On this target, a single aspartate on a helix offers a nanobody a negative charge to hold, with greasy side chains and lysines close by. The target is an HPt domain-containing protein from Flavobacteriaceae.

Target sequence: MDLSFLEKFTGGDPLKMKKYIALYLDTATVLFNSIGEGIAAEDWEKVCANVHSLKPQITYMGLTNLSELLLKIEEKSKVQDTYSINEIFEQALVVHRQSKQVLEGYLET

Starting nanobody sequence: QVQLVESGGALVQPGGSLRLSCAASGFTSGIVAVRWYRQAPGKEREWVAGMIVDNGATSYEDSVKGRFTISRDDARNTVYLQMNSLKPEDTAVYYCNVISYRSYWGQGTQVTVSS

A model of the two together, with the target as the first chain:
Amino acid sequence: MDLSFLEKFTGGDPLKMKKYIALYLDTATVLFNSIGEGIAAEDWEKVCANVHSLKPQITYMGLTNLSELLLKIEEKSKVQDTYSINEIFEQALVVHRQSKQVLEGYLET
Amino acid sequence: QVQLVESGGALVQPGGSLRLSCAASGFTSGIVAVRWYRQAPGKEREWVAGMIVDNGATSYEDSVKGRFTISRDDARNTVYLQMNSLKPEDTAVYYCNVISYRSYWGQGTQVTVSS
Repeated sequence: MDLSFLEKFTGGDPLKMKKYIALYLDTATVLFNSIGEGIAAEDWEKVCANVHSLKPQITYMGLTNLSELLLKIEEKSKVQDTYSINEIFEQALVVHRQSKQVLEGYLET
Repeated sequence: QVQLVESGGALVQPGGSLRLSCAASGFTSGIVAVRWYRQAPGKEREWVAGMIVDNGATSYEDSVKGRFTISRDDARNTVYLQMNSLKPEDTAVYYCNVISYRSYWGQGTQVTVSS
């Protein structure tokens, strides 16, 4: 995780930093749940749409590993590779949970 | 000193409704986000709902979506959580969370849904 891009984007303003972090945390929770539902329902259009919606915010948070995992999910959705998507999504949930704890800690400071 | 005081928690039957309030005082800087969390016994605190103050955008955890509504009354410095169609699994201590220069938490209010 690298917050240097967000710092540059916000001019280092602590209130703007925390606003975008809170927006990410709330949005990511909803979109990860929706991606999981889409995978379970094999609704690959829903999966791709939700991944597309989440990618810009993940990029602004400097979450490179999570961004790579979501790109793989999007690619595998286009060829309907359900087994690979489930495996990659489990990895993405682990990374999301770890990054969530770090970002929640940032809000406490 | 900043204080957040939750109220409105009660014992209710399944299908009932409650409105939680979070009274904020002592804030001298801008509030950028307001959120509700809950913690069931033996579990970690989990996010329930959030609102971004400048544009009013709201988000909800899937299990409460359509049943719970977060709102804010700027004039009274109060955040609300309207809780409808309550289920036993909604039983928890509910915490108000306000994001400014720091993250602020209330002490919580108990909601119990039981017949």

Residue numbers simply count along each chain as shown, not by an antibody numbering scheme. Every structure and every binding outcome below was calculated; none was measured in a laboratory.

The aspartate is the target's Asp26. In the starting model, the binder's Arg35 formed a salt bridge with it, while the binder's Trp47 hydrogen-bonded to it and lay against both it and the target's Thr29. Nearby, the binder's Asp54 paired with the target's Lys19, and Ile52 rested on Lys19 and Leu23. At the other end of the site, the third binding loop (CDR3) supplied Ile99, against the target's Lys18 and Leu107; Tyr101, against Pro14 and Leu15; and Ser103, beside Leu107 and Glu108. One feature looked unhelpful: the binder's Asp62 sat close to the target's Glu37, which carries the same charge.

Each variant below was built on the parent, meaning the best design so far.

## Variant 1: G30K and S100T

The substitutions were G30K in the first binding loop (CDR1) and S100T in CDR3. Predicted binding was weaker, so the parent stayed as it was. Gly30 had only a light contact with the target's Leu15, and Lys30 did no more. Thr100 likewise kept the slight contacts of Ser100 with Leu15 and Lys18. Elsewhere, the binder's Asp62 lost its contact with the target's Asn33. A charged lysine probably gained little beside a greasy leucine, though the contacts only partly explain the result.

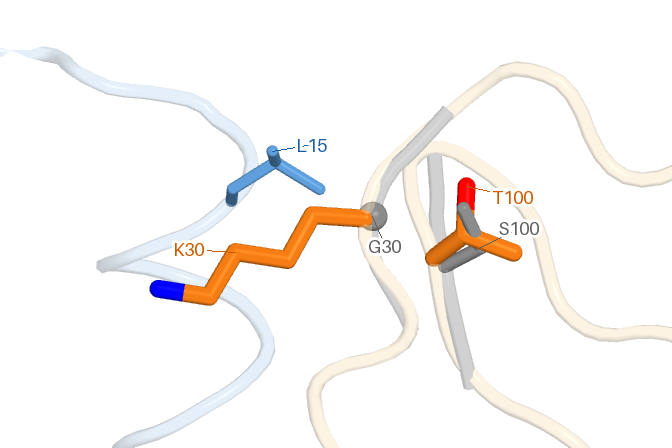
Close-up of G30K and S100T, with the old side chains in gray, the new ones in orange and the target's Leu15 in blue. Throughout, dashed lines are the polar contacts of just the one model drawn; some don't hold up in repeat predictions, and the text doesn't count them.

## Variant 2: I99W and S100L

Two neighbors in CDR3 changed together, I99W and S100L. This was a far poorer predicted binder, and the parent was kept. Ile99 had rested on the target's Lys18 and Leu107, while Ser100 touched Leu15 and Lys18 only lightly. The model could not place the variant reliably, so no new contacts can be read. Tryptophan is much larger than isoleucine and may have been too bulky here, but S100L could also have contributed.

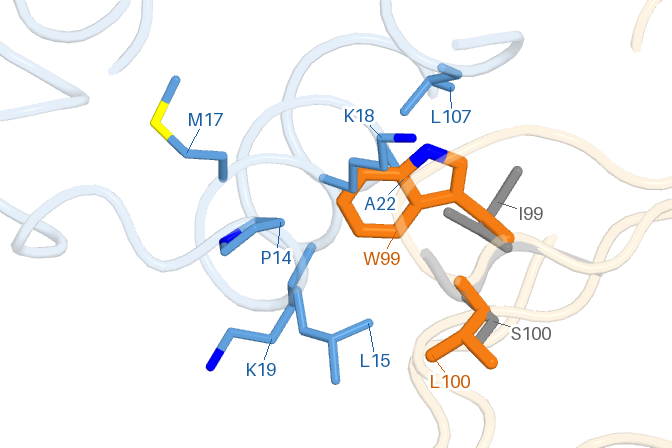
Close-up of I99W and S100L, with the variant laid onto the earlier design's pose, near the target's Leu15, Lys18 and Leu107.

## Variant 3: G30P and A57Y

Here the substitutions were G30P in CDR1 and A57Y in the second binding loop (CDR2). Predicted binding was stronger, and both became part of the parent. Pro30 settled against the target's Leu15, which Gly30 had only grazed. Tyr57 reached the target's Leu23, where Ala57 had made no steady contact. Ile99 gave up its contact with Lys18, and Asp62 its contact with Asn33. The added nonpolar and aromatic surface probably suited the two leucines, but the pair was not tested separately.

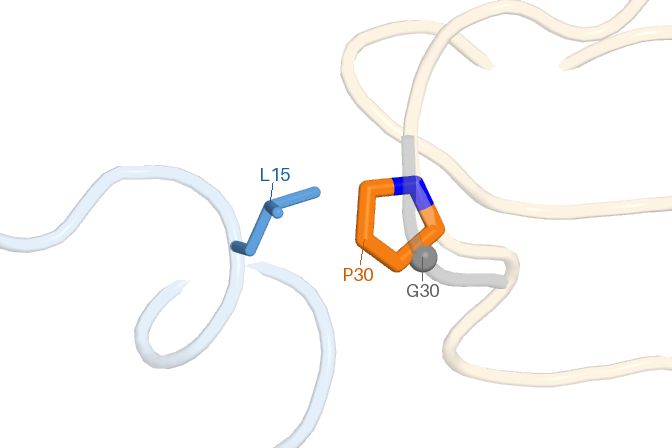
Close-up of G30P beside the target's Leu15.

## Variant 4: R35W and D54E

R35W altered CDR1 and D54E altered CDR2. The result was a much poorer predicted binder, so neither substitution was carried forward. In the parent, Arg35 held the target's Asp26 through a salt bridge, and Asp54 did the same with Lys19. No dependable placement emerged for the variant. Tryptophan carries no positive charge to answer Asp26, which is a likely part of the problem. Glutamate keeps the charge of aspartate but is longer, and its share of the loss is unknown.

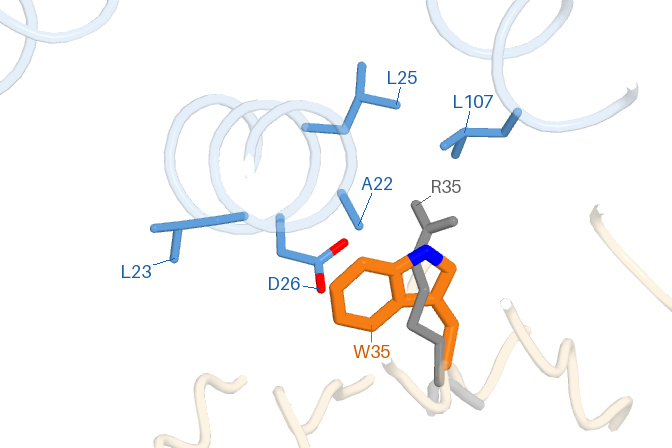
Close-up of R35W, with the variant laid onto the earlier design's pose, near the target's Leu23, Leu25 and Asp26.

## Variant 5: N55S and I99V

N55S in CDR2 was combined with I99V in CDR3. This was a better predicted binder, and both substitutions entered the parent. Neither Asn55 nor Ser55 made steady contact with the target. Val99 kept the contact of Ile99 with the target's Leu107. Elsewhere, the binder's Arg35 gained a salt bridge with the target's Glu104, and Tyr37 a hydrogen bond to it, while Ser103 lost its hydrogen bond to Glu108. The new contacts with Glu104 may account for the gain, though which substitution brought them about is unclear.

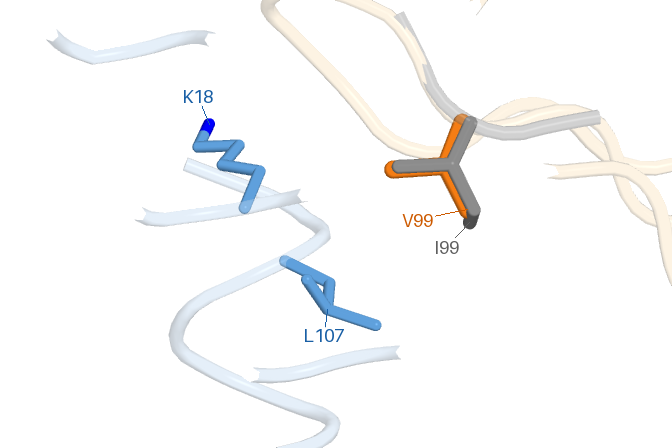
Close-up of I99V beside the target's Lys18 and Leu107.

## Variant 6: P30M and I52L

The substitutions were P30M in CDR1 and I52L in CDR2. Predicted binding fell sharply, and the parent remained unchanged. Met30 made only a faint contact with the target's Leu15, where Pro30 had rested firmly. Leu52 still met Lys19 and Leu23 but lost Ala22. Arg35 and Tyr37 also lost their contacts with Glu104, while Ser103 regained its hydrogen bond to Glu108. Both new side chains are greasy, so polarity does not explain the drop; the weaker contacts offer a partial account.

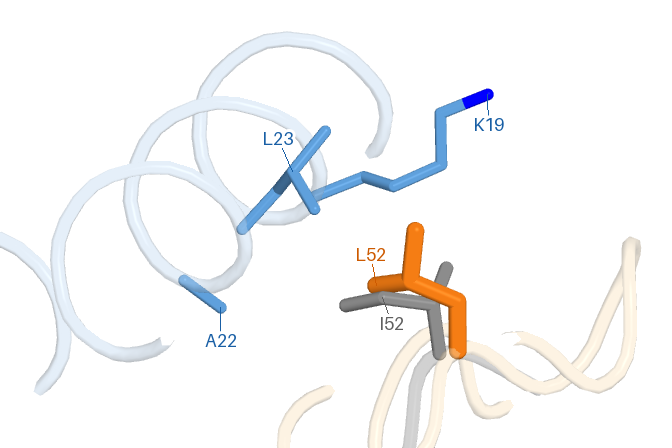
Close-up of I52L beside the target's Lys19, Ala22 and Leu23.

## Variant 7: G50K, V99D and Y101L

Three positions changed: G50K in CDR2, with V99D and Y101L in CDR3. The variant was a far poorer predicted binder and was set aside. In the parent, Gly50 lightly met the target's Asp26, Val99 lay on Leu107, and Tyr101 covered Pro14 and Leu15 while its backbone hydrogen-bonded to Lys18. The model gave no trustworthy placement for the new side chains. A charged aspartate is a poor match for greasy Leu107, which may have hurt, but the three effects cannot be separated.

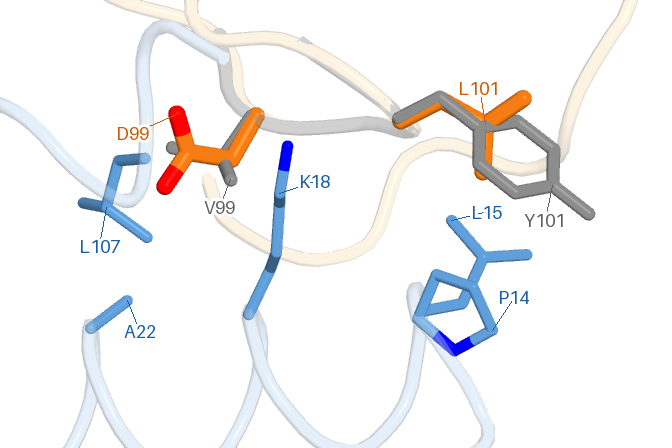
Close-up of V99D and Y101L, with the variant laid onto the earlier design's pose, near the target's Pro14, Leu15, Lys18 and Leu107.

## Variant 8: V32A, Y101F and S103G

V32A in CDR1 joined Y101F and S103G in CDR3. Predicted binding was much weaker, leaving the parent in place. Phe101 reproduced every listed contact of Tyr101. Ala32 kept the target's Lys19 but lost Leu15 and Lys18. Gly103 preserved the backbone-to-backbone hydrogen bond with Leu107, yet the side-chain contacts with Leu107 and Glu108 disappeared. Glycine has no side chain to cover those residues, a plausible contributor alongside the smaller Ala32.

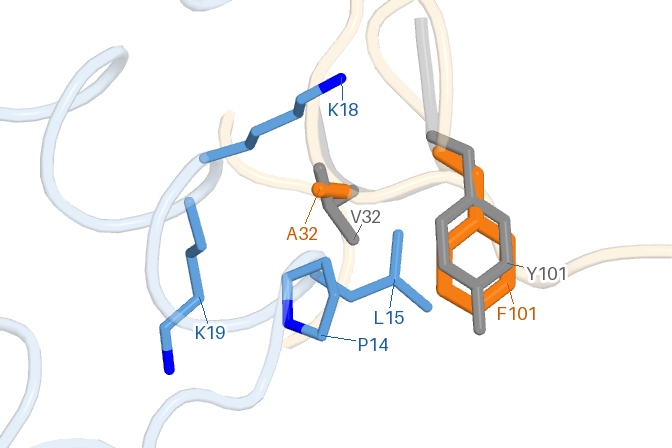
Close-up of V32A and Y101F, near the target's Pro14, Leu15, Lys18 and Lys19.

## Variant 9: A33G and R102E

A33G trimmed CDR1, and R102E reversed a charge in CDR3. The variant was a far poorer predicted binder, so the parent did not change. Ala33 had only brushed the target's Ala22, and Gly33 made no steady contact. Glu102 kept faint contacts with Lys18, Leu107 and Thr109 but lost the one with Glu108. The contacts of Arg35 and Tyr37 with Glu104 vanished, as did that of Ser103 with Leu107, though Ser103 gained a hydrogen bond to Glu108. Putting a negative charge near the target's Glu108 was probably unfavorable.

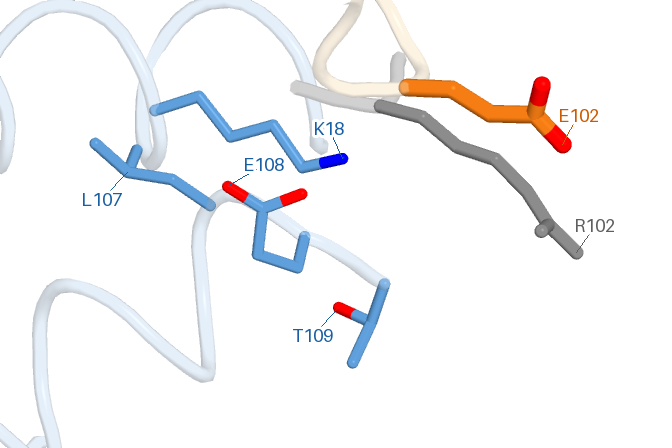
Close-up of R102E near the target's Lys18, Leu107, Glu108 and Thr109.

## Variant 10: P30L, Y101S and R102Y

This variant carried P30L in CDR1 and Y101S with R102Y in CDR3. Its predicted binding was weaker, and the parent was retained. Leu30 met the target's Leu15 only faintly. Ser101 kept the backbone hydrogen bond to Lys18 but no longer covered Pro14 and Leu15. Tyr102 found a firmer contact with Thr109, while Arg35 and Tyr37 lost theirs with Glu104. Small, polar serine was probably a poor replacement beside Pro14 and Leu15.

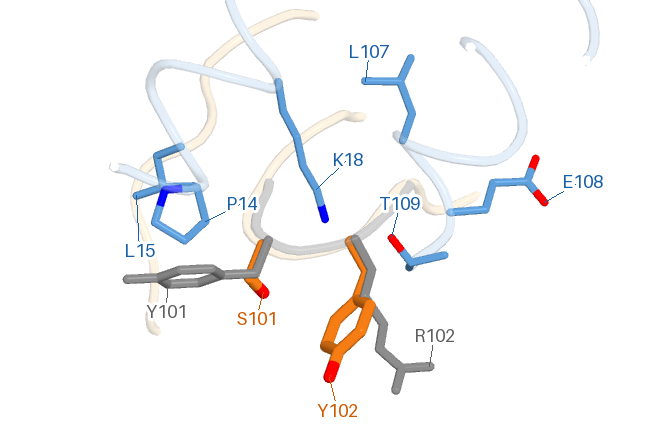
Close-up of Y101S and R102Y near the target's Pro14, Leu15, Lys18 and Thr109.

## Variant 11: V32A, S59Q and Y101L

V32A in CDR1, S59Q in CDR2 and Y101L in CDR3 were made together. The outcome was a better predicted binder, and all three became part of the parent. Ala32 kept the target's Leu15 and Lys19, losing only Lys18. Leu101 matched all the listed contacts of Tyr101, including the backbone hydrogen bond to Lys18. The clearest gain was at Gln59: Ser59 had lightly met Asp26 and Val30, whereas Gln59 lay against Asp26 and Thr27 and hydrogen-bonded to Thr27. Glutamine's longer polar side chain may explain that gain, but the trio was not separated.

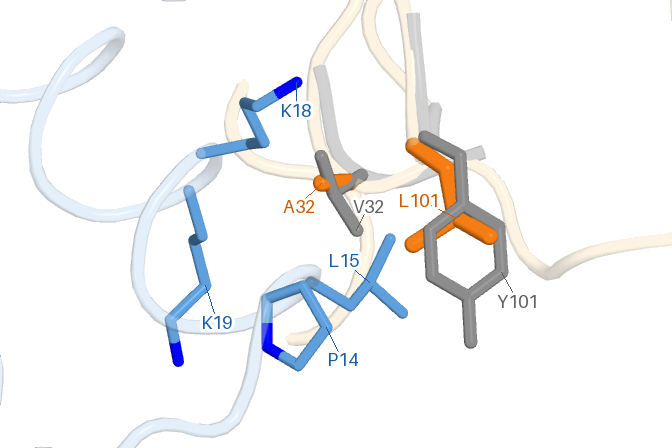
Close-up of V32A and Y101L near the target's Pro14, Leu15, Lys18 and Lys19.

## Variant 12: Y57M and L101Q

Y57M in CDR2 was paired with L101Q in CDR3. Predicted binding was weaker than the parent's, so both substitutions were dropped. Met57 still rested on the target's Leu23. Gln101 kept Pro14 and the backbone hydrogen bond to Lys18 but lost Leu15, and Val99 lost its contact with Leu107. Polar glutamine probably suited this greasy patch less well than leucine.

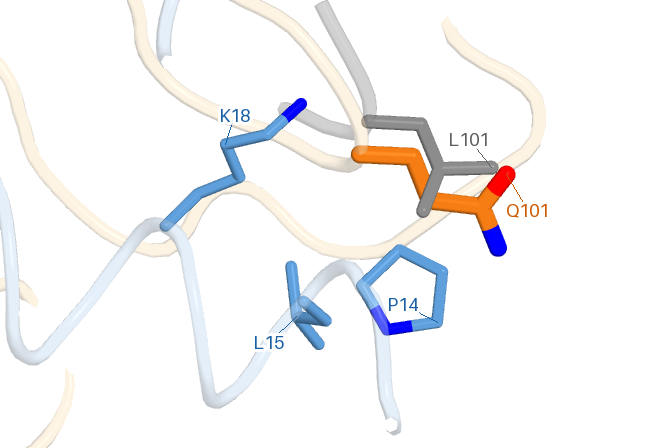
Close-up of L101Q near the target's Pro14, Leu15 and Lys18.

## Variant 13: G50Y and S103Y

Two small residues became tyrosines, through G50Y in CDR2 and S103Y in CDR3. This gave a much poorer predicted binder, and the parent stood. Gly50 had lightly met the target's Asp26, and Ser103 had lain against Leu107 and Glu108 while sharing a backbone-to-backbone hydrogen bond with Leu107. The variant's placement was too uncertain to interpret. Excess bulk is a reasonable suspicion at either position, without showing which mattered more.

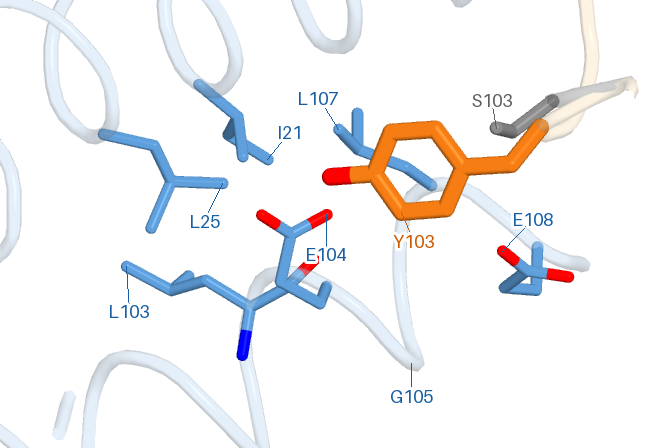
Close-up of S103Y, with the variant laid onto the earlier design's pose, near the target's Glu104, Leu107 and Glu108.

## Variant 14: A32V and S100G

A32V restored valine in CDR1, and S100G removed a side chain in CDR3. Predicted binding was essentially unchanged, so the parent was kept. Val32 recovered a contact with the target's Lys18 while keeping Leu15 and Lys19. Gly100 held the same faint contacts with Leu15 and Lys18 as Ser100. The extra contact brought no predicted benefit overall, perhaps because alanine and valine are both small and nonpolar.

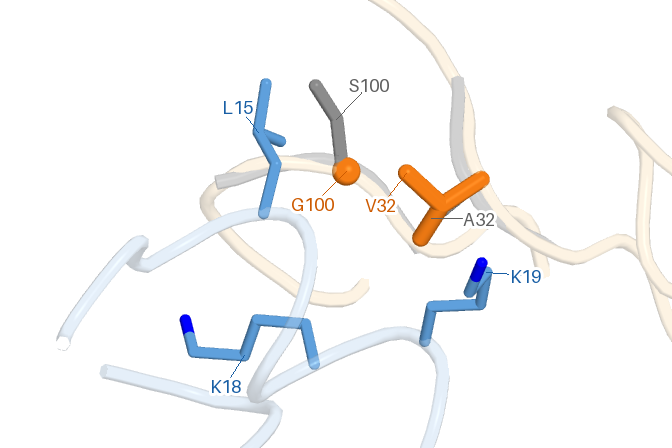
Close-up of A32V and S100G near the target's Leu15, Lys18 and Lys19.

## Variant 15: P30E and Y57N

The substitutions were P30E in CDR1 and Y57N in CDR2. A far poorer predicted binder resulted, and neither was carried forward. Glu30 only skimmed the target's Leu15, and Asn57 made no steady contact where Tyr57 had met Leu23. The whole binding pose shifted, and Gln59 lost its contacts with Thr27. Both new side chains are more polar than those they replaced, probably a poor match for the two leucines.

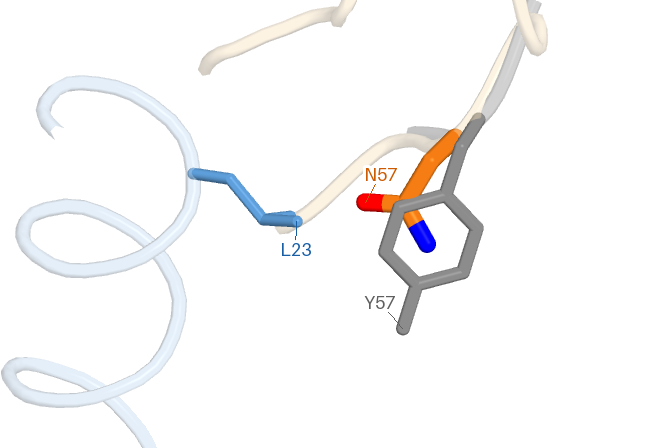
Close-up of Y57N beside the target's Leu23.

## Variant 16: R35N and Q59W

R35N in CDR1 was tested with Q59W in CDR2. Predicted binding was far weaker, and the parent was unchanged. Arg35 had formed salt bridges with the target's Asp26 and Glu104, and Gln59 had met Asp26 and Thr27. The variant could not be positioned with confidence. Asparagine has no positive charge for those two acids, a likely cost, while the bulk of Trp59 may have added to it.

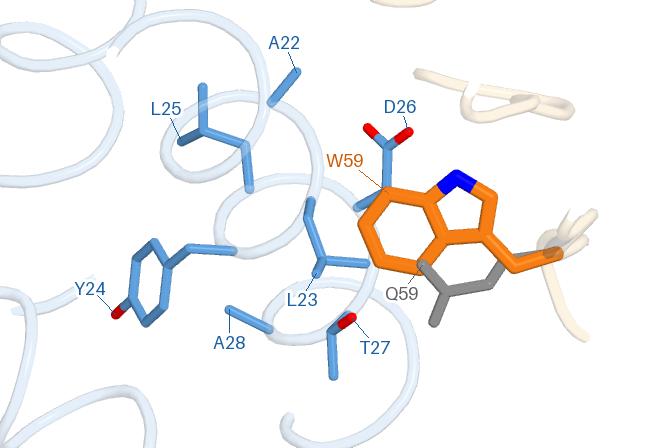
Close-up of Q59W, with the variant laid onto the earlier design's pose, near the target's Leu25, Asp26 and Thr27.

## The final design

The best design was the parent established by variant 11. It differs from the start by G30P, V32A, N55S, A57Y, S59Q, I99V and Y101L, and is a far better predicted binder.

Final nanobody sequence: QVQLVESGGALVQPGGSLRLSCAASGFTSPIAAVRWYRQAPGKEREWVAGMIVDSGYTQYEDSVKGRFTISRDDARNTVYLQMNSLKPEDTAVYYCNVVSLRSYWGQGTQVTVSS

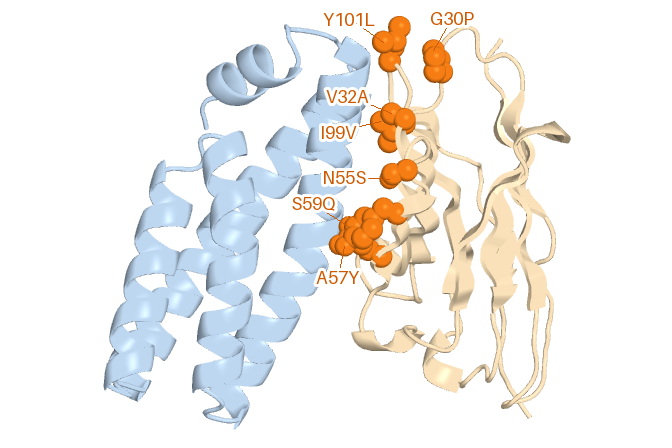
The whole final complex, with the target in pale blue, the binder in pale orange and the side chains that differ from the start as orange spheres.

## What this target wants from a binder

The predictions favor a positive charge facing the target's Asp26 and Glu104. Arg35 fills that role, and both variants that removed it did far worse, though each carried a second substitution. Asp54 offers the matching negative charge to Lys19; glutamate there was tried only alongside the loss of Arg35, so it remains unresolved. Trp47, which also holds Asp26, was never varied.

Around the charges, the predictions favor fitted nonpolar side chains. Position 101 wants a greasy or aromatic residue over Pro14 and Leu15: leucine, tyrosine and phenylalanine all kept those contacts, while serine and glutamine lost some or all of them. Position 99 favors compact valine or isoleucine over tryptophan or aspartate. Proline looks best at 30, since lysine, methionine, leucine and glutamate all met Leu15 only lightly. Tyrosine suits 57, beside Leu23, and alanine or valine serves about equally at 32.

Polar contacts matter at the edges. Gln59 reaches Thr27, Ser103 fits beside Leu107 and Glu108, and Arg102 hydrogen-bonds to the backbone of Glu108 in the final model. What to avoid is bulk at 50, 59, 99 and 103, and negative charge at 99 and 102. Most of these cautions come from paired or triple substitutions, so they are leads, not settled rules. Asp62, still close to the like-charged Glu37, was never varied and remains an open question.